# Minibinder against an EF-hand domain-containing protein from Neocallimastigaceae

## Starting design

The target was an EF-hand domain-containing protein from Neocallimastigaceae, and the sequence used may be only one domain of it. EF-hands are helix-loop-helix motifs, best known for binding calcium.

Target sequence: MTEVLSDAQIKRFQEVFKFYDKSNKNEITSNVYCDAVRTLGYVPNISELEEIKSKHKDKLNMDDFIVIMGRKINNNNSEEEIKEALSIFEDGNGNLNEKEFVHCMNSFGKLLKPNDVDEFLKEFERKNKKIPINDFKEKLIVQK

The parent at the outset was a 79-residue minibinder made of three helices.

Starting binder sequence: SEEEEEAEEEEARRFAERADRDMEDFERKMAETDDPEEKRRLARRAKRKLKRLAKGKGPKTKKLLMAALIYVQYLYNNN

Backbone model:
Amino acid sequence: MTEVLSDAQIKRFQEVFKFYDKSNKNEITSNVYCDAVRTLGYVPNISELEEIKSKHKDKLNMDDFIVIMGRKINNNNSEEEIKEALSIFEDGNGNLNEKEFVHCMNSFGKLLKPNDVDEFLKEFERKNKKIPINDFKEKLIVQK
Amino acid sequence: SEEEEEAEEEEARRFAERADRDMEDFERKMAETDDPEEKRRLARRAKRKLKRLAKGKGPKTKKLLMAALIYVQYLYNNN
């Protein structure tokens, strides 16, 4: 397990959960979860809400809240990693350096066919014939 | 020098071949599970292996590492 939370983080998550668990039943809804997450300085995402609604029947307890927050913090670190990686392929004008990106991706010969990278890039809207790097980042980061 | 460039090219090629196999293995394992927690673990493991393979290598290999990390994230998002 690489998502070790510090004692201070756990205590803060517990405090915020307790503040929003007004009925003191050790449960919060997905709507209340959104408020709690924003109080902690994060942005709730759709996959988290769907998990709470489906797997937890819209009744999230403290232990499960802490598990979700641990994953959220770890995903945020992954987001920064991808942003750093993408900065290598930025053309200095806020767009993807497509030539350099395609060149590097074609170095993985068994993984990608020659057309696979081109097909992937066709999914993005172009502005002035270039793919804005922020659109590329958003597509890679939004999921989970 | 030409000798240094050839050595860095070969180093990058060896990285690309191993990374290719590791990312293919990752994709296969992603298809074998529906558990979101296991999927996250697989992605982190794949990225960690790639970073380890590139440790101490030259700039050409490190650029390939960055491309591979982006592709692992792409595979994760689409599985």

Every structure here was computed, and the binding changes are a model's forecasts; nothing was measured.

Helix 3 of the binder carried most of the modelled interface. Its Ile70 sat among target residues Ala85, Leu86, Phe89, Phe101 and Leu140, while Lys63 lay against Ile88, Phe89 and Cys104 and formed a salt bridge with target Glu100. Leu64, Ala67 and Ala68 lined the same face, and Tyr71 reached target Met105, Leu111 and Leu112. Near the end of the helix, Gln73 and Asn77 both hydrogen-bonded through their side chains to the backbone of target Leu140.

Helix 1 covered the neighbouring loop of the target, with Ala16, Ala19, Asp20 and Met23 all touching Phe108. Helix 2 contributed mainly a salt bridge from Lys51 to target Glu81.

## Ala67→Leu

This variant changed one residue in the middle of helix 3, replacing a very small side chain with a larger greasy one. Relative to the parent, Ala67→Leu probably bound much worse. The parent's Ala67 rested against target Phe89. With leucine there, the model could not settle on a trustworthy arrangement of the two proteins, so there are no new contacts to read. The likely reason is size: the added bulk may not have fitted where alanine did. The parent was kept.

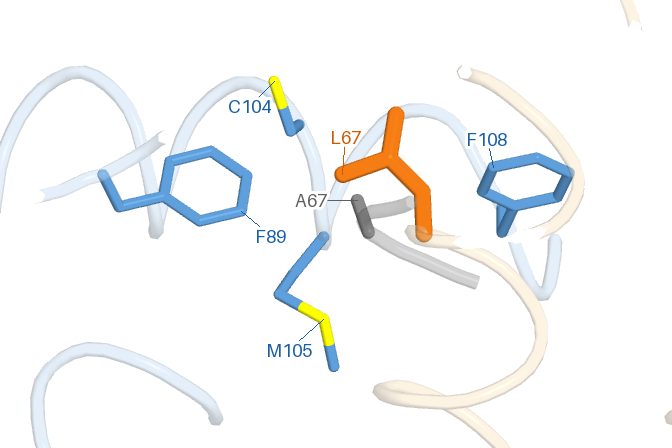
Close-up of Ala67→Leu, with target residues Phe89, Cys104, Met105 and Phe108. Dashes in these pictures mark polar contacts in a single prediction; the discussion ignores those that don't recur across predictions.

## Ala68→Ile

The next swap was one position along helix 3, again from alanine to a bulkier greasy residue. After Ala68→Ile, the binder was predicted to show parity in affinity with the parent. Ala68 had touched target Phe108, and Ile68 did the same. Around it, binder Phe15 gained contact with Phe108 and Ala67 with target Phe101, while Met23 let go of Phe108. A nonpolar side chain beside an aromatic ring is a reasonable match, which may be why the extra size was tolerated. The parent stayed in place.

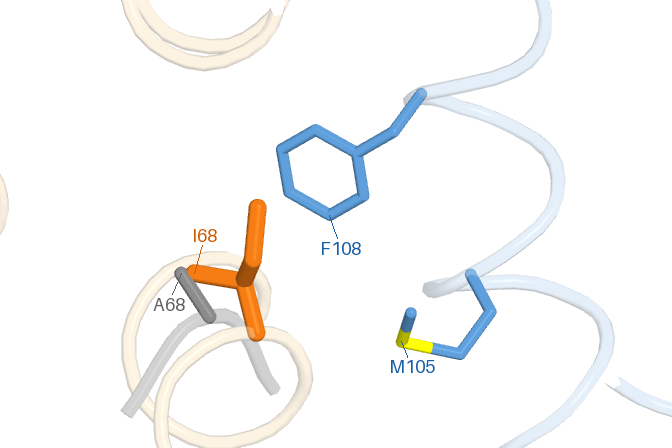
Close-up of Ala68→Ile, with target residues Met105 and Phe108.

## Glu8→Asp, Asp20→Glu and Arg40→Glu

This variant combined two swaps on helix 1 that kept a negative charge with one on helix 2 that reversed a positive charge. Relative to the parent, the trio was predicted to make the interaction with the target neither stronger nor weaker. Asp20 had lain against target Phe108, Lys110 and Leu111, its side chain hydrogen-bonded to the backbone of Lys110 and Leu111, and Glu20 kept all of this. Residue 8 had no steady target contact in either form. Arg40 had only grazed target Lys144, and Glu40 only grazed Asn74 and Asn75. Since glutamate carries the same charge as aspartate, the unchanged contacts at position 20 are unsurprising. None of the three swaps was carried forward.

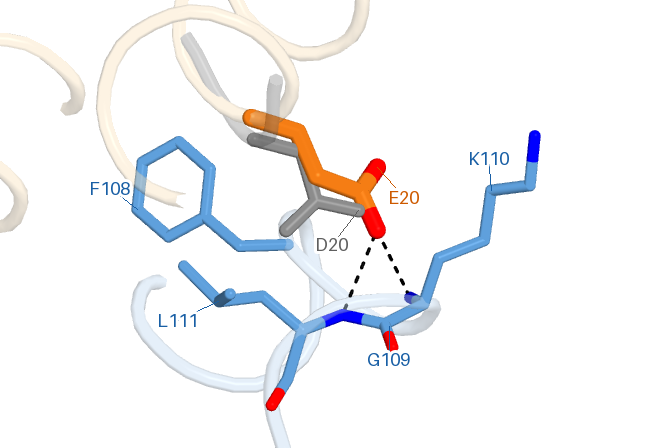
Close-up of Asp20→Glu, with target residues Phe108, Gly109, Lys110 and Leu111.

## Leu64→Asn, Ala67→Trp and Tyr71→Phe

Three helix 3 residues changed together here: a greasy side chain became polar, a tiny one became very large, and a tyrosine lost its hydroxyl. If this set went ahead, the parent was expected to remain the better binder of the target, by a wide margin. In the parent, Leu64 touched target Cys104 and Phe108, Ala67 touched Phe89, and Tyr71 covered Met105, Leu111 and Leu112. The model gave no dependable placement for the variant, so the fate of those contacts is unknown. Tryptophan's bulk at position 67 is a plausible contributor, given the earlier leucine result, but the set does not show which swap did the harm. The parent was retained.

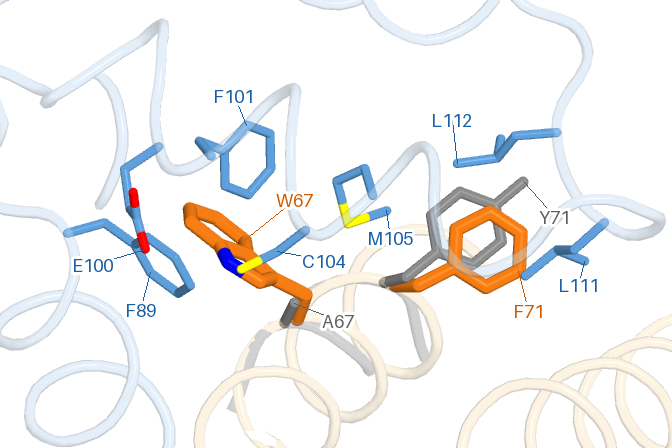
Close-up of Ala67→Trp and Tyr71→Phe, the variant laid onto the earlier design's pose, with target residues Phe89, Glu100, Phe101, Cys104, Met105, Leu111 and Leu112.

## Asp20→Gln

Position 20 on helix 1 came up again, this time exchanging a charged side chain for a neutral polar one. Assuming the binder acquired Asp20→Gln, the complex was predicted to be as stable as before. The contacts did shift. Asp20's hydrogen bonds to the backbone of target Lys110 and Leu111 disappeared, as did its contact with the Lys110 side chain, while Gln20 touched Phe108, Gly109 and Leu111. A negative charge near Lys110 therefore seems helpful at most, not essential. The parent kept its aspartate.

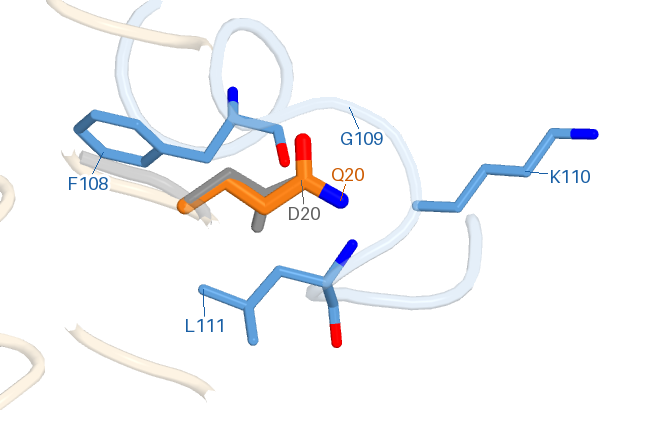
Close-up of Asp20→Gln, with target residues Phe108, Gly109, Lys110 and Leu111.

## Lys63→Glu, Leu64→Met and Tyr74→Phe

All three swaps were on helix 3: a charge reversal, an exchange of one greasy residue for another, and the loss of a tyrosine hydroxyl. The predicted affinity of the variant, set against the parent, came out behind. Lys63 had paired with target Glu100, whereas Glu63 placed a like charge close to it and no longer touched Phe89. Met64 kept Phe108 but traded Cys104 for Ser107, and Phe74 held on to Phe120 as Tyr74 had. Elsewhere, Asp20 lost its contact and hydrogen bond with Lys110, and Ala67 lost Phe89. Repulsion between the two glutamates is the likeliest single problem, though the swaps were not separated. The parent was unchanged.

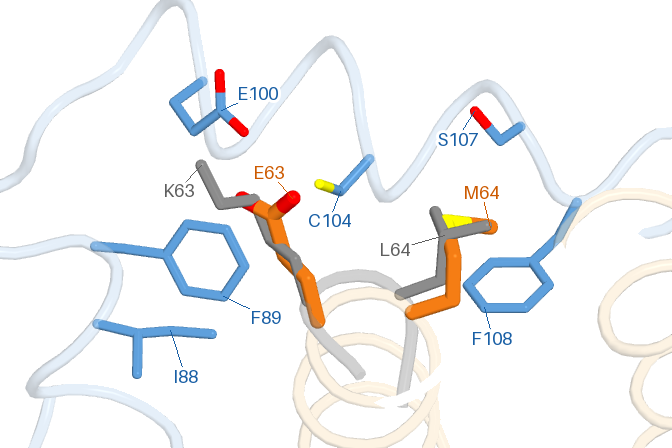
Close-up of Lys63→Glu and Leu64→Met, with target residues Ile88, Phe89, Glu100, Cys104, Ser107 and Phe108.

## Ala67→Met

Here alanine 67 gave way to methionine, which is long but flexible. Relative to the parent, Ala67→Met probably bound much worse. As with leucine at this position, the model found no reliable pose, so the original contact with target Phe89 cannot be compared with a new one. Flexibility apparently did not rescue the larger side chain, which again points to limited room. Alanine stayed in the parent.

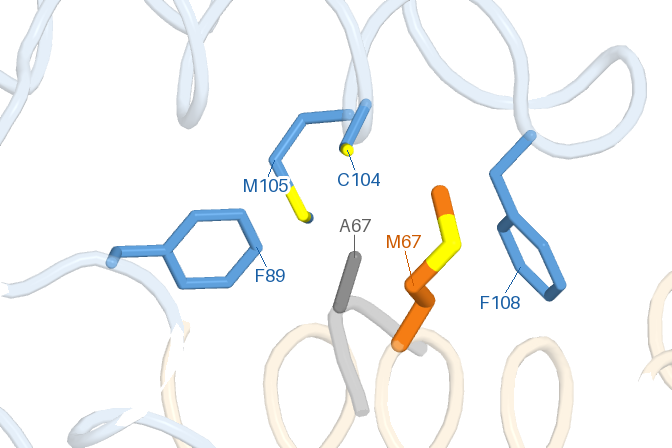
Close-up of Ala67→Met, with target residues Phe89, Cys104, Met105 and Phe108.

## Asn77→Ala

This swap lay near the end of helix 3 and replaced a polar side chain with a small nonpolar one. After Asn77→Ala, the binder was predicted to show a gain in affinity over the parent. Asn77 had hydrogen-bonded to the backbone of target Leu140. Ala77 gave that up and instead rested against Leu140 and Val142. Nearby, Tyr74 also reached Leu140, Tyr76 touched Val142, and the side chain of Asn78 hydrogen-bonded to the backbone of Lys139. A small nonpolar residue probably suits this greasy stretch of the target better than asparagine does. Asn77→Ala was carried forward, and the variant became the new parent.

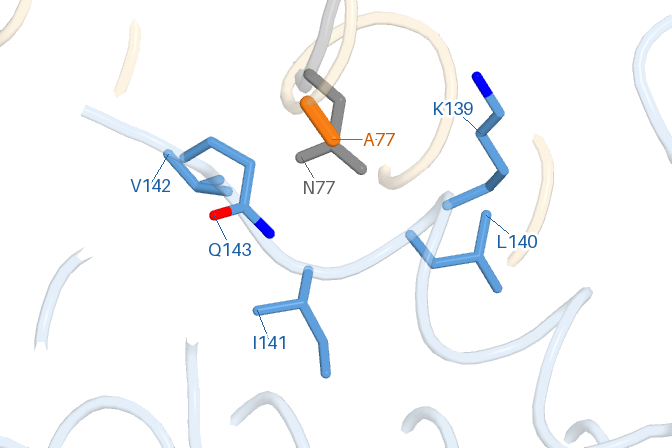
Close-up of Asn77→Ala, with target residues Lys139, Leu140, Ile141, Val142 and Gln143.

## Glu24→Met

On helix 1, a negatively charged residue was replaced by a greasy one. Relative to the new parent, Glu24→Met was predicted to make the interaction with the target neither stronger nor weaker. Glu24 had only brushed target Leu111, while Met24 lay properly against both Lys110 and Leu111. The added contact suits a nonpolar side chain, but it may have been offset by the loss of a negative charge near Lys110. The swap was not adopted at this point.

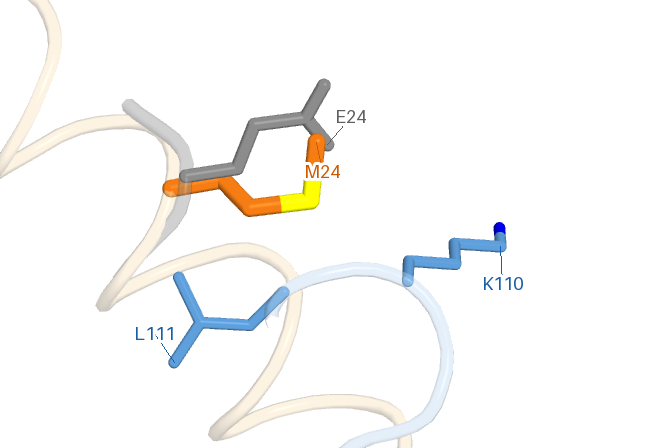
Close-up of Glu24→Met, with target residues Lys110 and Leu111.

## Lys63→Ser

This variant tested position 63 on its own, with a short, neutral side chain in place of lysine. If Lys63→Ser went ahead, the parent was expected to be the better binder of the target. Lys63 had lain along target Ile88, Phe89 and Cys104 while pairing with Glu100. Ser63 merely grazed the first three and lost the salt bridge, and Leu69 lost its contact with target Glu81. Serine has neither the length nor the charge to stand in for lysine, which probably accounts for the result. Lys63 remained in the parent.

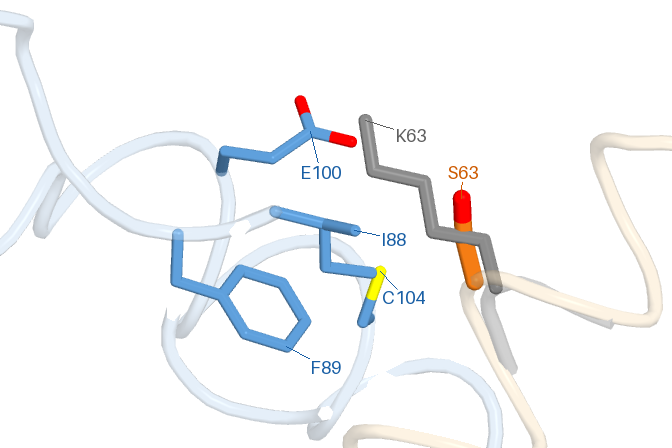
Close-up of Lys63→Ser, with target residues Ile88, Phe89, Glu100 and Cys104.

## Ala7→Glu, Met23→Leu and Tyr71→Phe

Two helix 1 swaps were combined with one on helix 3. Assuming the binder acquired all three, the complex was predicted to be less stable. At the altered positions, little seemed to change: Leu23 still touched target Phe108 and Leu111, Phe71 still covered Met105, Leu111 and Leu112, and residue 7 had no steady target contact before or after. The visible losses were elsewhere, where Ile70 left Leu140 and Asn78 lost its hydrogen bond to the backbone of Lys139. The contacts do not show which swap was responsible. The parent stood.

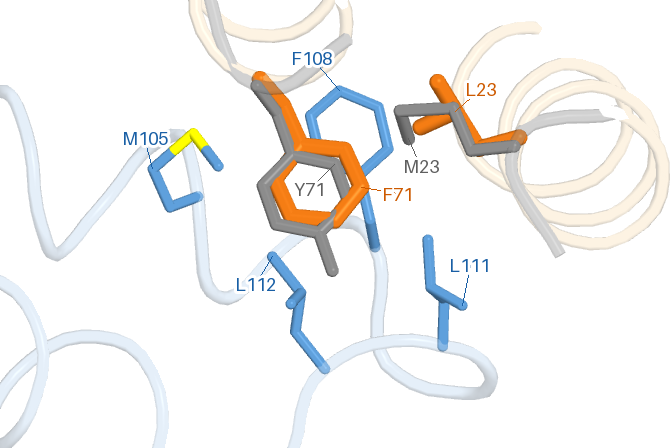
Close-up of Tyr71→Phe and Met23→Leu, with target residues Met105, Phe108, Leu111 and Leu112.

## Arg21→Asp

This helix 1 swap turned a positive charge into a negative one. The predicted affinity of the variant, set against the parent, came out even. Arg21 had made no steady contact with the target, whereas Asp21 formed a salt bridge with target Lys110, and neighbouring Asp20 added a hydrogen bond to the backbone of Gly109. Opposite charges explain the new pairing, but a salt bridge exposed to water often adds little, which may be the case here. The parent kept Arg21.

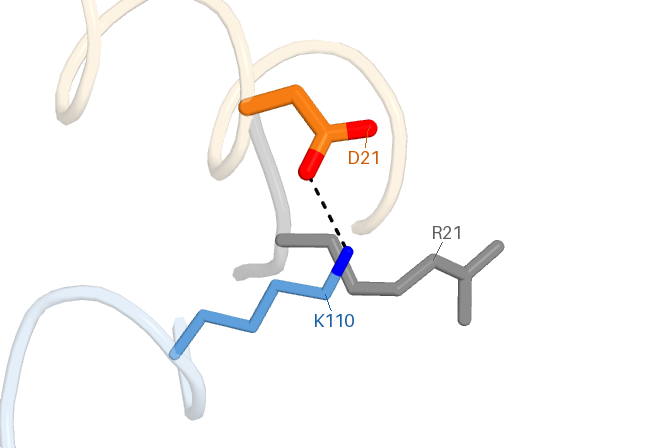
Close-up of Arg21→Asp, with target residue Lys110.

## Glu27→Ile

Further along helix 1, a charged residue was exchanged for a branched greasy one. Relative to the parent, Glu27→Ile probably bound the same. Glu27 had scarcely met target Leu111, while Ile27 rested against it. Two nonpolar side chains are compatible, yet a single contact of this kind was apparently too little to matter. The swap was not kept.

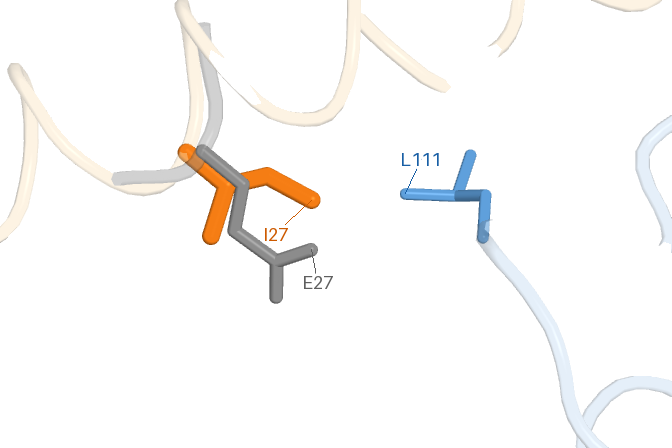
Close-up of Glu27→Ile, with target residue Leu111.

## Ala68→Lys

Position 68 on helix 3 returned, now with a long, positively charged side chain. After Ala68→Lys, the binder was predicted to show a loss in affinity relative to the parent. Ala68's contact with target Phe108 was replaced by a hydrogen bond from the lysine side chain to the backbone of Met105. Arg13 picked up Phe108, and Ala67 gained Cys104 and Met105, but Ala19 and Asp20 both came away from Phe108, and Asp20 also left Lys110. Isoleucine had been tolerated here, so the charge is a likelier problem than size alone. The parent kept Ala68.

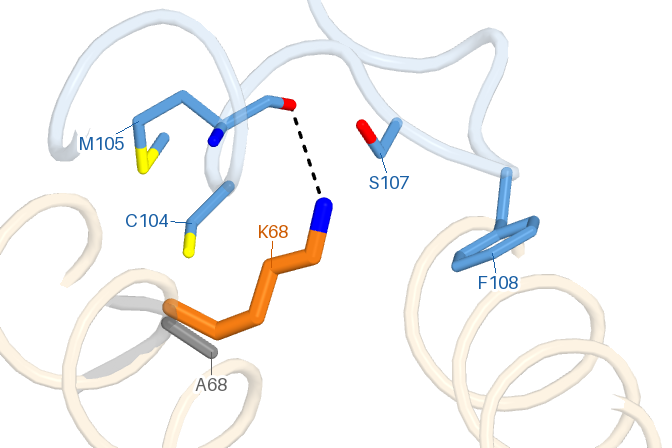
Close-up of Ala68→Lys, with target residues Cys104, Met105, Ser107 and Phe108.

## Asp20→Thr, Glu24→Met and Asn79→Ser

This variant removed two negative charges from helix 1 and changed the last residue of the chain. Relative to the parent, the three swaps together were predicted to make the interaction with the target stronger. Thr20 kept its contacts with target Lys110 and Leu111 but gave up Phe108 and the hydrogen bonds Asp20 had made to the loop backbone. Met24 lay against Lys110 and Leu111, which Glu24 had hardly reached. Residue 79 had no steady target contact in either form. Less polar side chains may suit Leu111 better, but Glu24→Met alone had been neutral, and the other two swaps were never tested separately, so the gain belongs to the set. All three were carried forward with Asn77→Ala in a new parent.

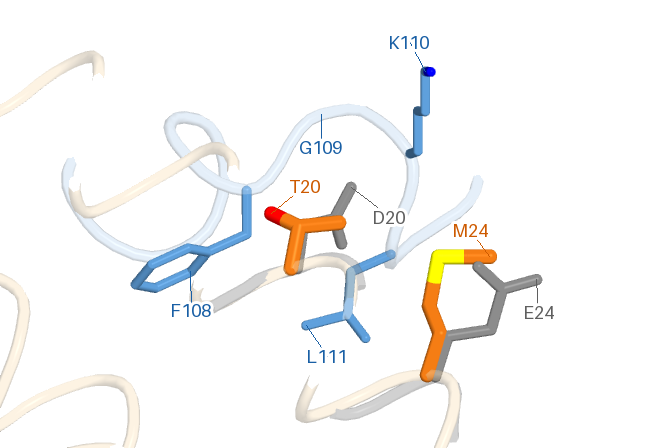
Close-up of Asp20→Thr and Glu24→Met, with target residues Phe108, Gly109, Lys110 and Leu111.

## Glu27→Ile in the new parent

The helix 1 swap seen earlier was repeated beside Thr20 and Met24. If Glu27→Ile went ahead, the parent was expected to be matched as a binder of the target. This time Ile27 only skimmed target Leu111, just as Glu27 had, and Ala16 gained contact with target Ser107. With so little contact at this position, a change in polarity probably had little to act on. Glu27 was kept.

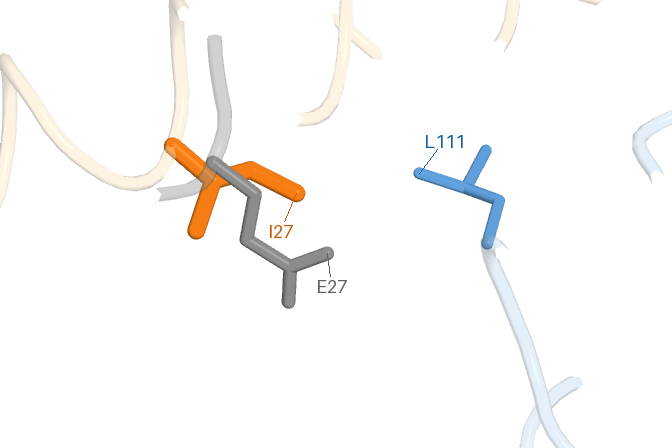
Close-up of Glu27→Ile, with target residue Leu111.

## Met23→Gln, Leu64→Ile and Tyr76→Arg

One helix 1 swap was joined by two on helix 3, and two of the three put polar or charged groups in place of largely nonpolar ones. Assuming the binder acquired them all, the complex was predicted to be far less stable. Met23 had touched target Phe108 and Leu111, but Gln23 barely met Phe108. Ile64 exchanged Cys104 and Phe108 for Ser107, and Arg76 lost Tyr76's contact with Val142. Ala16 also left Phe108, and Asn78 lost its hydrogen bond to the backbone of Lys139. Placing polar groups against a greasy surface probably contributed, though no single swap can be blamed. The parent was kept.

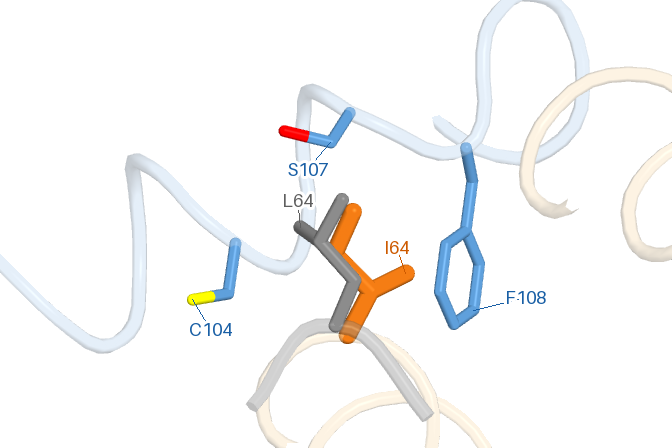
Close-up of Leu64→Ile, with target residues Cys104, Ser107 and Phe108.

## Tyr71→Trp

This helix 3 swap exchanged one large aromatic side chain for another. The predicted affinity of the variant, set against the parent, came out even. Tyr71 had covered target Met105, Leu111 and Leu112. Trp71 kept Met105 and Leu112 but traded Leu111 for Phe120. Both side chains are broad and aromatic, which probably explains why one could stand in for the other. Tyr71 remained.

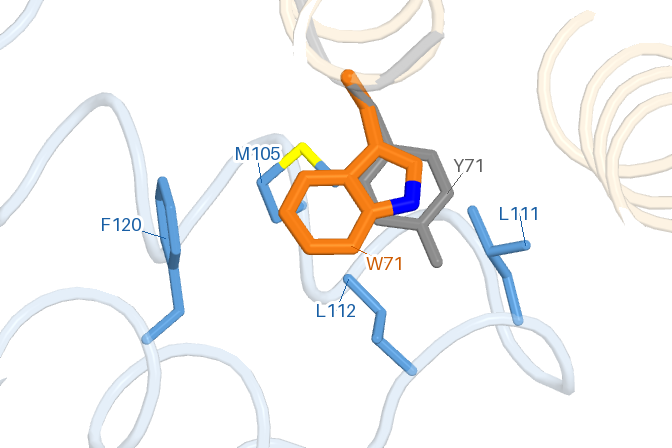
Close-up of Tyr71→Trp, with target residues Met105, Leu111, Leu112 and Phe120.

## Resulting design

The overall best was the parent carrying Asp20→Thr, Glu24→Met, Asn77→Ala and Asn79→Ser. It was predicted to bind far better than the starting design, and its modelled interface was confident.

Final binder sequence: SEEEEEAEEEEARRFAERATRDMMDFERKMAETDDPEEKRRLARRAKRKLKRLAKGKGPKTKKLLMAALIYVQYLYANS

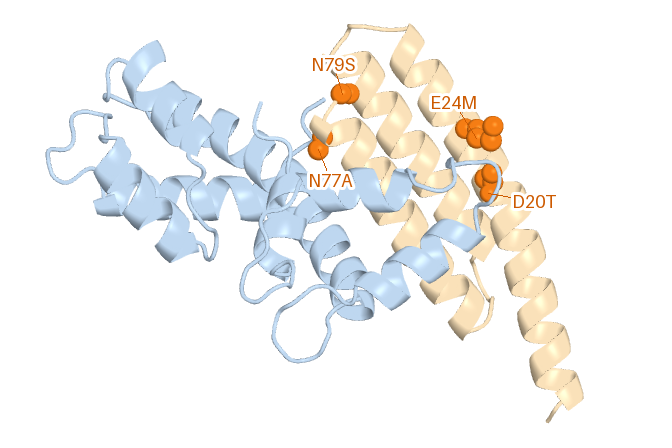
The whole final complex, with the target in pale blue, the binder in pale orange, and the side chains that differ from the start as orange spheres.

## What this target wants from a binder

The predictions favor a helix 3 that fits closely against the target's greasy surface. Position 67 should stay small: leucine and methionine each cost a great deal on their own, and the set containing tryptophan also failed. Position 68 accepted isoleucine but not lysine, so a nonpolar side chain is the safer choice beside target Phe108. Position 63 calls for a long, positively charged residue that can lie along Ile88, Phe89 and Cys104 and still pair with Glu100. Serine alone weakened predicted binding, and glutamate did no better within its set.

Near the end of helix 3, alanine at position 77 is favored against Leu140 and Val142, even at the price of a hydrogen bond. Position 71 suits a broad aromatic residue, with tyrosine and tryptophan equivalent; phenylalanine appeared only in losing sets, so its own effect is unknown. Leu64 and Met23 are best left greasy, but this advice is tentative because their replacements were always tested in company. Ile70 and Gln73 make central contacts in the model and were never varied.

The helix 1 surface facing Lys110 and Leu111 is more forgiving. Position 20 tolerated glutamate and glutamine, and threonine there belonged to a winning set with Met24, though its own share is unproven. New contacts at the edge, such as a salt bridge to Lys110 or a greasy residue at position 27, brought no predicted gain. What to avoid is extra bulk at 67, loss of the positive charge at 63, and a charged side chain at 68.